Mutating a nanobody against hydrogenase maturation factor HybG

The nanobody covered a surface of hydrogenase maturation factor HybG made of the extreme N-terminus, a neighbouring patch of strands, and a C-terminal helix that mixes aliphatic side chains with glutamates. All structures and binding effects described here were inferred by computation, and none was measured.

Target sequence: MCIAWPMRLLEILPDHYGVAELDGVRRRVGLRLLSEVKVGDYVLVHAGYAIEKIDSAEAVTQLEILAELKAGVVKRA

Starting nanobody sequence: QVQLQESGGGLVQPGGSLRLSCAASGDTSGILAMGWYRQAPGHQRELVAVKLRRRPPRYTESVKGRFTISRDNARKMVYLQMNSLKPEDTAVYYCNAAVLIETGGIVILRFYWGQGTQVTVSS

Predicted starting complex, target first:
């Protein structure tokens, strides 16, 4: 199961790349699939690419839900 | 593919109470959380309350102690009990559901929204 994760965009780099962060871990991500992103936006990341821009209020709640799922508080079976 | 329908909004005086309800229908099997957001004229939509399956609810600071979210998982319902209402609570209230979907081998947490219900608090 490959989950796309919300990550916060910290930097915009040349050639449609950026630096995004989750839980203190920074990753380079491709931004080629998105239009009009800015530092501070949240993006869904899969396979090294941002695939969708997320409203920041939604992203916080999404991260809470995904953290609960990962910790096993929400039964997976 | 989840549809949400809010009800219970209306006009109320300061200090009054309202109970909002939201019913989820369609493909509800993947719902992980339900909640309420609100949007006042000239403001961004903001979280009011969210209930995950097992964790305590989380509330925006301005409603703590006055609003209570509850969830009926069997009926796929979420409720917002609003007490001690103030004029600044005036807004359109939107129900939301967070649903885990799989598409093209990718799992995405998707938010679904209702059409909103107006809450007006005025003298």
């Amino acid at each position: 199961m490959c989950i796309a994760w919300p990550m916060r965009l910290l930097e915009i780099l040349p050639d449609h790349y950026g630096v995004a962060e989750l839980d203190g871990v920074r990753r380079r991500v491709g931004l080629r699939l998105l239009s009009e992103v800015k530092v501070g936006d949240y993006v869904l990341v899969h396979a090294g690419y941002a695939i969708e821009k997320i409203d920041s209020a939604e992203a916080v709640t999404q991260l809470e839900i995904l953290a609960e799922l990962k910790a096993g508080v929400v039964k997976r079976a | 593919q989840v549809q949400l329908q809010e009800s219970g909004g209306g006009l109320v005086q300061p200090g009054g109470s309202l109970r909002l309800s939201c019913a989820a229908s369609g493909d509800t099997s993947g719902i992980l959380a339900m909640g309420w957001y609100r949007q006042a004229p000239g403001h961004q939509r903001e979280l009011v309350a969210v209930k995950l399956r097992r964790r305590p609810p989380r509330y925006t600071e301005s409603v703590k102690g006055r609003f209570t979210i509850s969830r009926d998982n069997a009926r796929k319902m979420v409720y917002l009990q609003m007490n001690s209402l103030k004029p600044e609570d005036t807004a359109v209230y939107y129900c939301n559901a967070a649903v885990l979907i799989e598409t093209g081998g990718i799992v995405i947490l998707r938010f679904y929204w209702g059409q909103g219900t107006q809450v007006t608090v005025s003298s």

Residues are numbered sequentially along each chain, not by an antibody scheme. At the start, the binder's CDR3 loop paired backbone to backbone with target Cys2 and Ala4 and reached both strands and helix. CDR1, CDR2 and parts of the framework lay along the helix. Each design was built on and compared with the best so far, called the reference, which was initially the starting nanobody.

Mutating binder Ile106 to Thr, in CDR3, was predicted to destabilize the complex. The isoleucine had rested against target His46 in the strand patch. The threonine design could not be placed reliably, so its contacts were unknown, but a smaller, more polar side chain probably covered that patch less well.

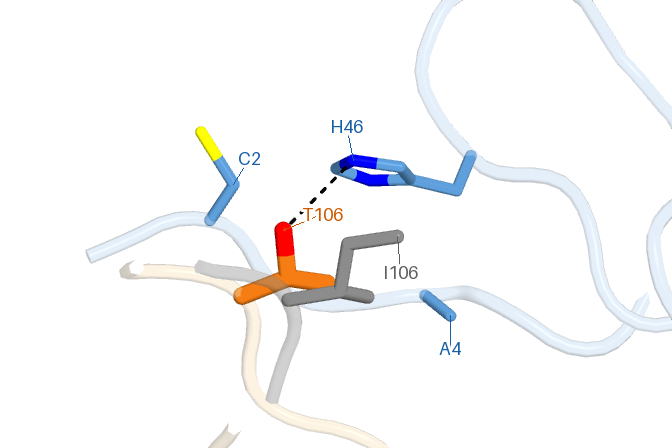
Binder Ile106 to Thr near target Cys2, Ala4 and His46, with the old side chain gray, the new one orange and target residues blue. Only one of the repeated predictions is pictured each time, with dashes for its possible hydrogen bonds; the discussion ignores those that don't recur across predictions.

With binder Leu100 changed to Ile in CDR3, the design was predicted to bind more weakly. The leucine had only grazed target Leu69, and the isoleucine gave no dependable pose. So marginal a contact did not explain the loss.

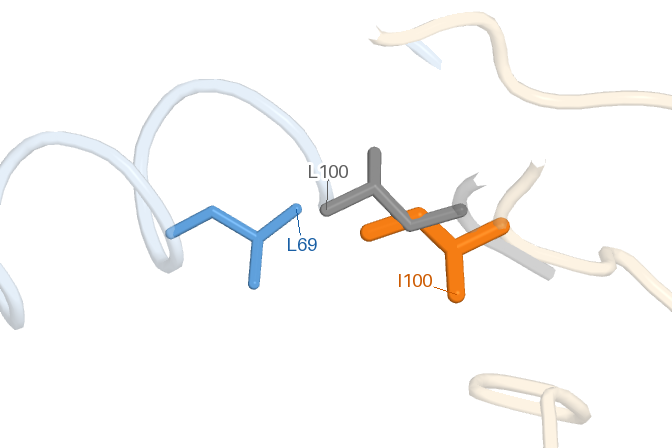
Binder Leu100 to Ile, with target Leu69.

Two binder mutations together, Leu32 to Val in CDR1 and Phe111 to Asp in CDR3, were expected to reduce affinity greatly. Leu32 had touched target Ile65, while Phe111 had lain across target Glu58, Thr61 and Gln62. No trustworthy pose emerged. An aspartate beside Glu58 could bring charge repulsion, although this design did not separate the two mutations.

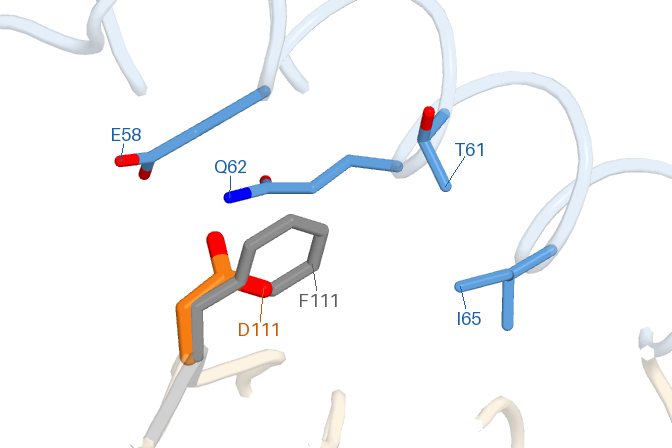
Binder Phe111 to Asp, laid onto the earlier design's pose, with target Glu58, Thr61, Gln62 and Ile65.

Binder Leu32 to Phe was predicted to weaken binding. The leucine's contact with target Ile65 gave way to an uncertain placement of the nanobody. A rigid aromatic ring may have been too bulky for the space between CDR1 and the helix. The starting sequence remained the reference.

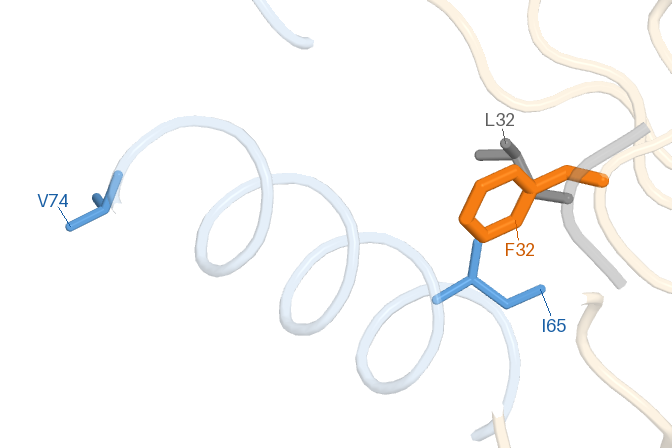
Binder Leu32 to Phe, with target Ile65 and Val74.

Combining Glu102 to Leu with Phe111 to Leu in the binder's CDR3 was predicted to stabilize the complex, and both entered the reference. Position 102 had no persistent target contact before or after, and Leu111 met target Glu58, Thr61 and Gln62 as the phenylalanine had. The pose shifted, however. Binder Tyr37 settled against target Thr61, and binder Arg58 gained packing and a salt bridge with target Glu68, while binder Leu32, Ala33 and Leu52 left target Ile65. The benefit may have come from this reseating, but neither mutation could be credited alone.

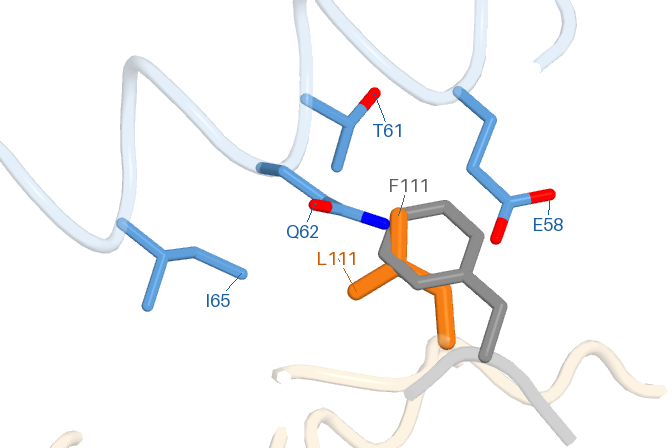
Binder Phe111 to Leu, with target Glu58, Thr61, Gln62 and Ile65.

Weaker binding was predicted for binder Ile106 to Ser. In the new reference the isoleucine spanned target His46 and Ile51, whereas serine reached only His46. Together with the threonine result, this suggested that the strand patch favored a sizeable hydrophobic side chain.

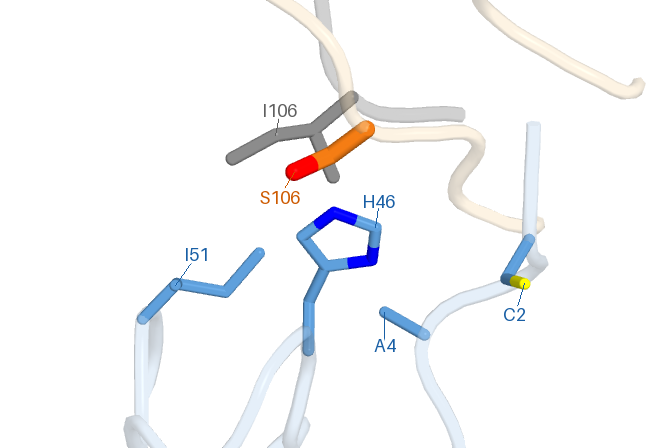
Binder Ile106 to Ser, with target Cys2, Ala4, His46 and Ile51.

Changing binder Val107 to Leu in CDR3 was expected to enhance affinity, and the mutation was kept. Both residues lay against target Met1 and Ile3 and made backbone hydrogen bonds with target Cys2 and Ala4. Elsewhere, binder Arg58 lost its packing against target Glu68. No new partner accounted for the gain, though the longer leucine may have fitted the nonpolar N-terminal side chains more closely.

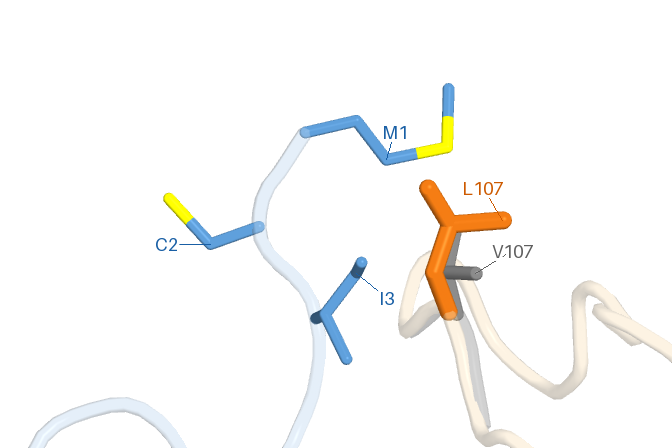
Binder Val107 to Leu, with target Met1, Cys2 and Ile3.

Binder Arg54 to Gly, in CDR2, left predicted affinity essentially unchanged and was not carried forward. The arginine had sat near the similarly charged target Arg76, and glycine made no lasting contact. Any repulsion was perhaps weak, or its relief was offset by a more flexible loop.

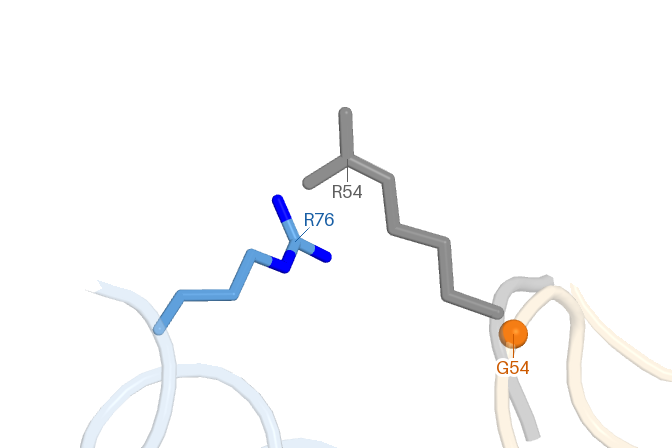
Binder Arg54 to Gly, with target Arg76.

The mutation of binder Leu111 to Gln was predicted to destabilize the complex severely. Leucine had covered target Glu58, Thr61 and Gln62, and the glutamine design found no reliable placement. Although these target residues are polar, their methylene and methyl groups can form a nonpolar surface, which probably suited a hydrocarbon side chain better than an amide.

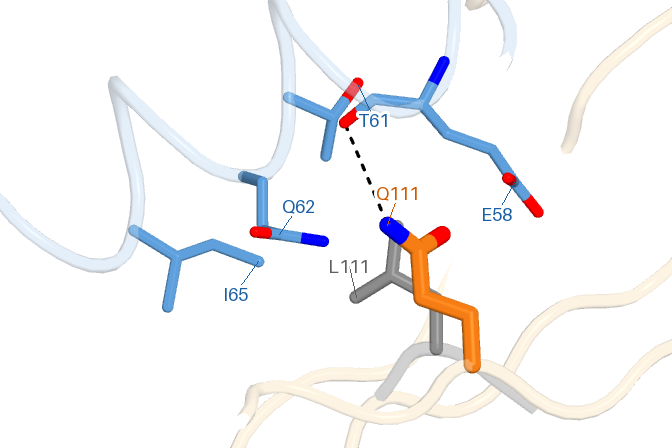
Binder Leu111 to Gln, with target Glu58, Thr61, Gln62 and Ile65.

A design carrying binder Leu100 to Ala and Ile106 to Gly was predicted to bind far more weakly. Leu100 had brushed target Ile3, and Ile106 had covered target His46 and Ile51. The new pose was too uncertain to interpret. Losing hydrophobic bulk at 106 fitted the earlier results there, but the alanine or a looser CDR3 could also have contributed.

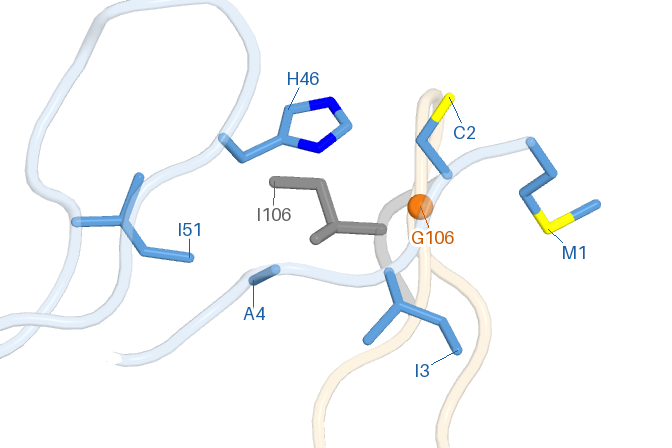
Binder Ile106 to Gly, laid onto the earlier design's pose, with target Met1 through Ala4, His46 and Ile51.

Binder Leu109 to Ile, in CDR3, was expected to reduce affinity. Isoleucine kept the backbone hydrogen bond to target Gln62 and the contacts with target Gln62, Ile65 and Leu66, and also reached target Ile3. Binder Leu32 and Ala33 regained target Ile65, and binder Tyr37 hydrogen-bonded to the backbone of target Ala57. Meanwhile, binder Leu32 left target Leu69, and binder Arg55 lost its salt bridge with target Glu68 while moving away from target Lys75. The lost packing and salt bridge may have outweighed the additions, and leucine stayed.

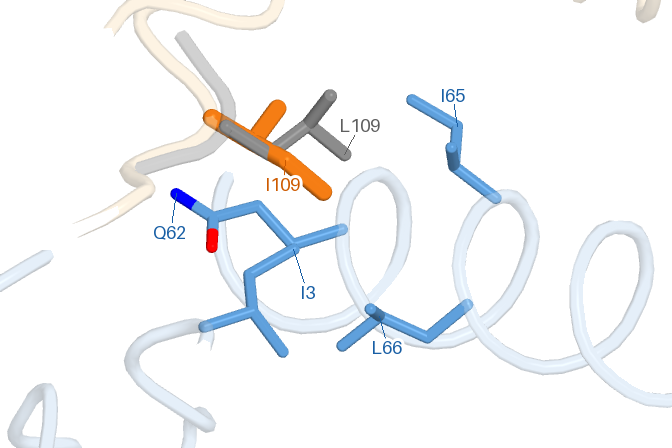
Binder Leu109 to Ile, with target Ile3, Gln62, Ile65 and Leu66.

Made alone, binder Leu32 to Val was predicted to tighten binding, and this design became the reference. Valine preserved the contact with target Leu69, while binder Arg55 no longer sat near the positive charge of target Lys75. A compact side chain may have fitted the helix better, consistent with the phenylalanine result. This also cast suspicion on the aspartate at binder position 111 in the earlier pairing, although the pose had changed since then.

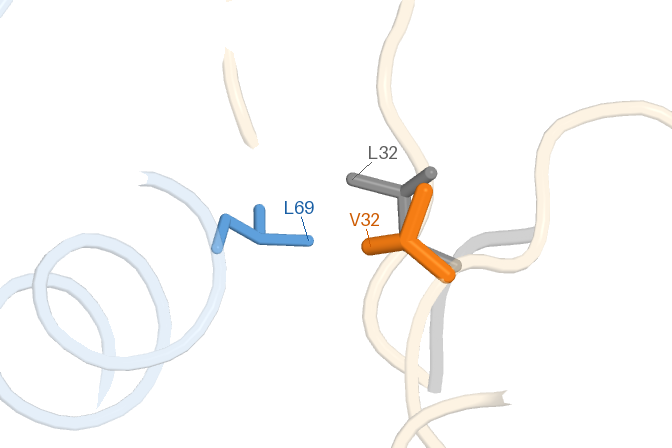
Binder Leu32 to Val, with target Leu69.

Binder Arg58 to Asn in CDR2, together with Arg110 to Tyr in CDR3, was predicted to destabilize the complex strongly. Arg58 had leaned on target Glu68 and formed a salt bridge with it, but asparagine hardly reached it. Arg110 had paired with target Glu52, whereas tyrosine held no stable contact. Binder Arg55 also lost its contact with target Gly72. Removing the charge pairs was the likely cause, with the share of each unresolved.

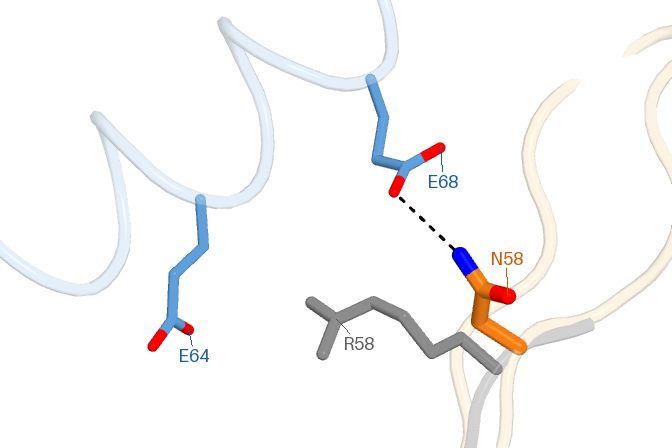
Binder Arg58 to Asn, with target Glu64 and Glu68.

Much weaker binding was predicted for binder Leu52 to Arg in CDR2. Leucine had touched both target Glu68 and Leu69. Arginine kept the Glu68 contact and added a salt bridge to it, but lost Leu69. The new charge pair apparently could not repay the lost hydrophobic contact and the cost of partly burying a charge.

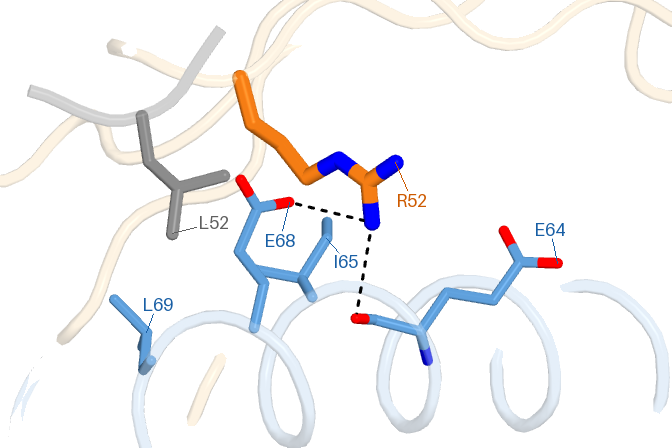
Binder Leu52 to Arg, with target Glu64, Ile65, Glu68 and Leu69.

Mutating binder Arg110 to Asp was expected to reduce affinity sharply. The arginine had formed a salt bridge with target Glu52, and the aspartate design could not be positioned with confidence. Reversing the charge plausibly turned attraction into repulsion, and this time the effect belonged to position 110 alone.

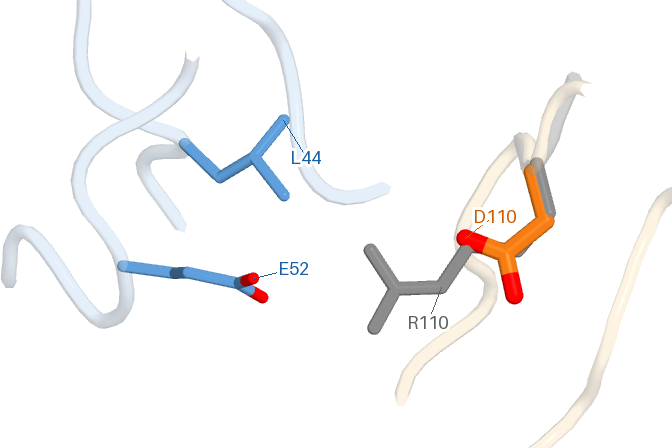
Binder Arg110 to Asp, with target Leu44 and Glu52.

With binder Asn96 changed to Ser at the base of CDR3, the design was predicted to bind more weakly. Asparagine had made glancing contact with target Ile65, and serine had no regular partner. That small difference did not clearly explain the outcome.

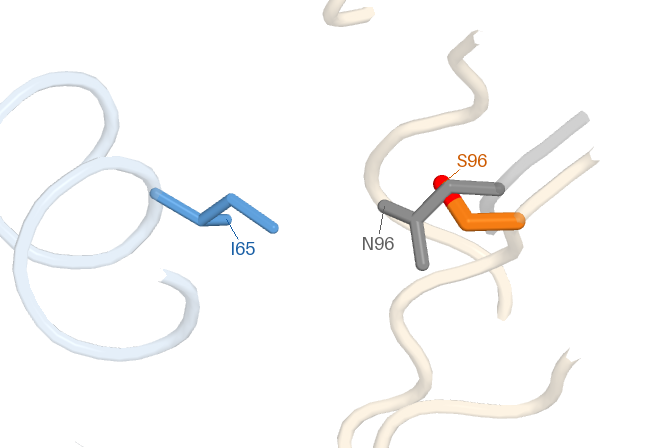
Binder Asn96 to Ser, with target Ile65.

Binder Leu52 to Val was predicted to stabilize the complex and joined the reference. Valine retained both target Glu68 and Leu69, while binder Arg55 moved its contact from target Gly72 to Ala71. Unlike arginine, the smaller nonpolar residue preserved the hydrophobic contact, and it may have let CDR2 sit more comfortably on the helix.

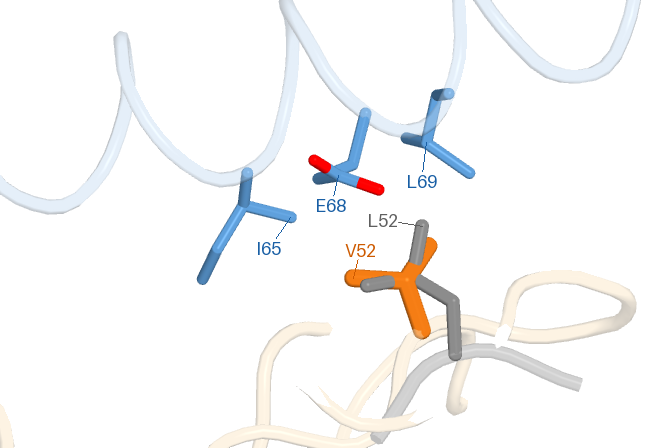
Binder Leu52 to Val, with target Ile65, Glu68 and Leu69.

Binder Ile31 to Val, in CDR1, was expected to leave affinity about the same and was not retained. Neither side chain engaged the target consistently, which fitted the neutral result.

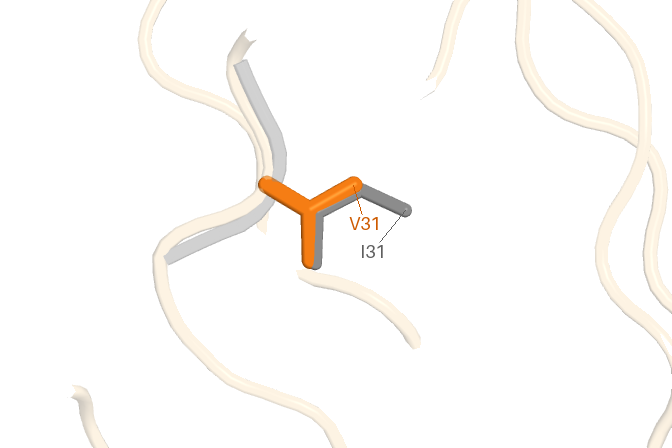
Binder Ile31 to Val, with no target residue close enough to be drawn.

The best design overall carried the binder mutations Leu32 to Val, Leu52 to Val, Glu102 to Leu, Val107 to Leu and Phe111 to Leu. It was predicted to bind far more tightly than the starting nanobody, and its interface was modelled with confidence.

Final nanobody sequence: QVQLQESGGGLVQPGGSLRLSCAASGDTSGIVAMGWYRQAPGHQRELVAVKVRRRPPRYTESVKGRFTISRDNARKMVYLQMNSLKPEDTAVYYCNAAVLILTGGILILRLYWGQGTQVTVSS

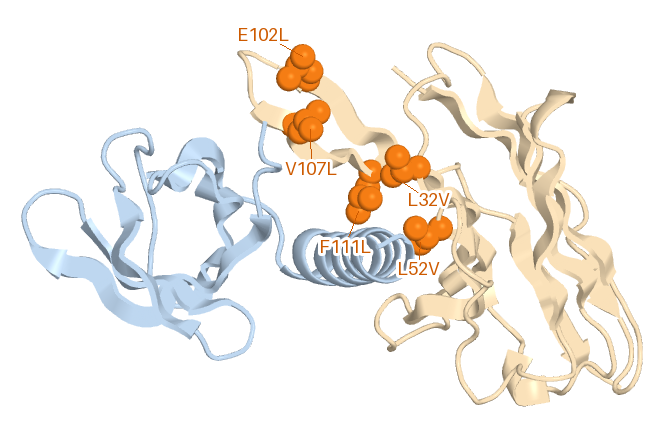
The whole final complex, with the target pale blue, the binder pale orange and side chains that differ from the start as orange spheres.

Against HybG, the predictions favored a hydrophobic CDR3 joining the N-terminus, strands and helix. Binder Leu107 paired with the backbone of target Cys2 and Ala4 and covered target Met1 and Ile3, which binder Leu102 and Leu100, respectively, also touched in the final model. Position 106 favored isoleucine over small or polar residues against target His46 and Ile51. Along the helix, the favored arrangement put binder Leu109 on target Gln62, Ile65 and Leu66, a nonpolar residue at 111 over target Glu58, Thr61 and Gln62, and compact valines at 32 and 52 beside target Leu69.

Around this core, the predictions favored positive charge facing the target's glutamates: binder Arg110 with Glu52 and, on less direct evidence, binder Arg55 and Arg58 with Glu68. In the binder, they disfavored polar replacements at 106 and 111, an acid at 110, phenylalanine at 32, arginine at 52 and serine at 96. Even changing leucine to isoleucine at 100 or 109 lowered predicted affinity, suggesting that side-chain shape mattered as well as hydrophobicity.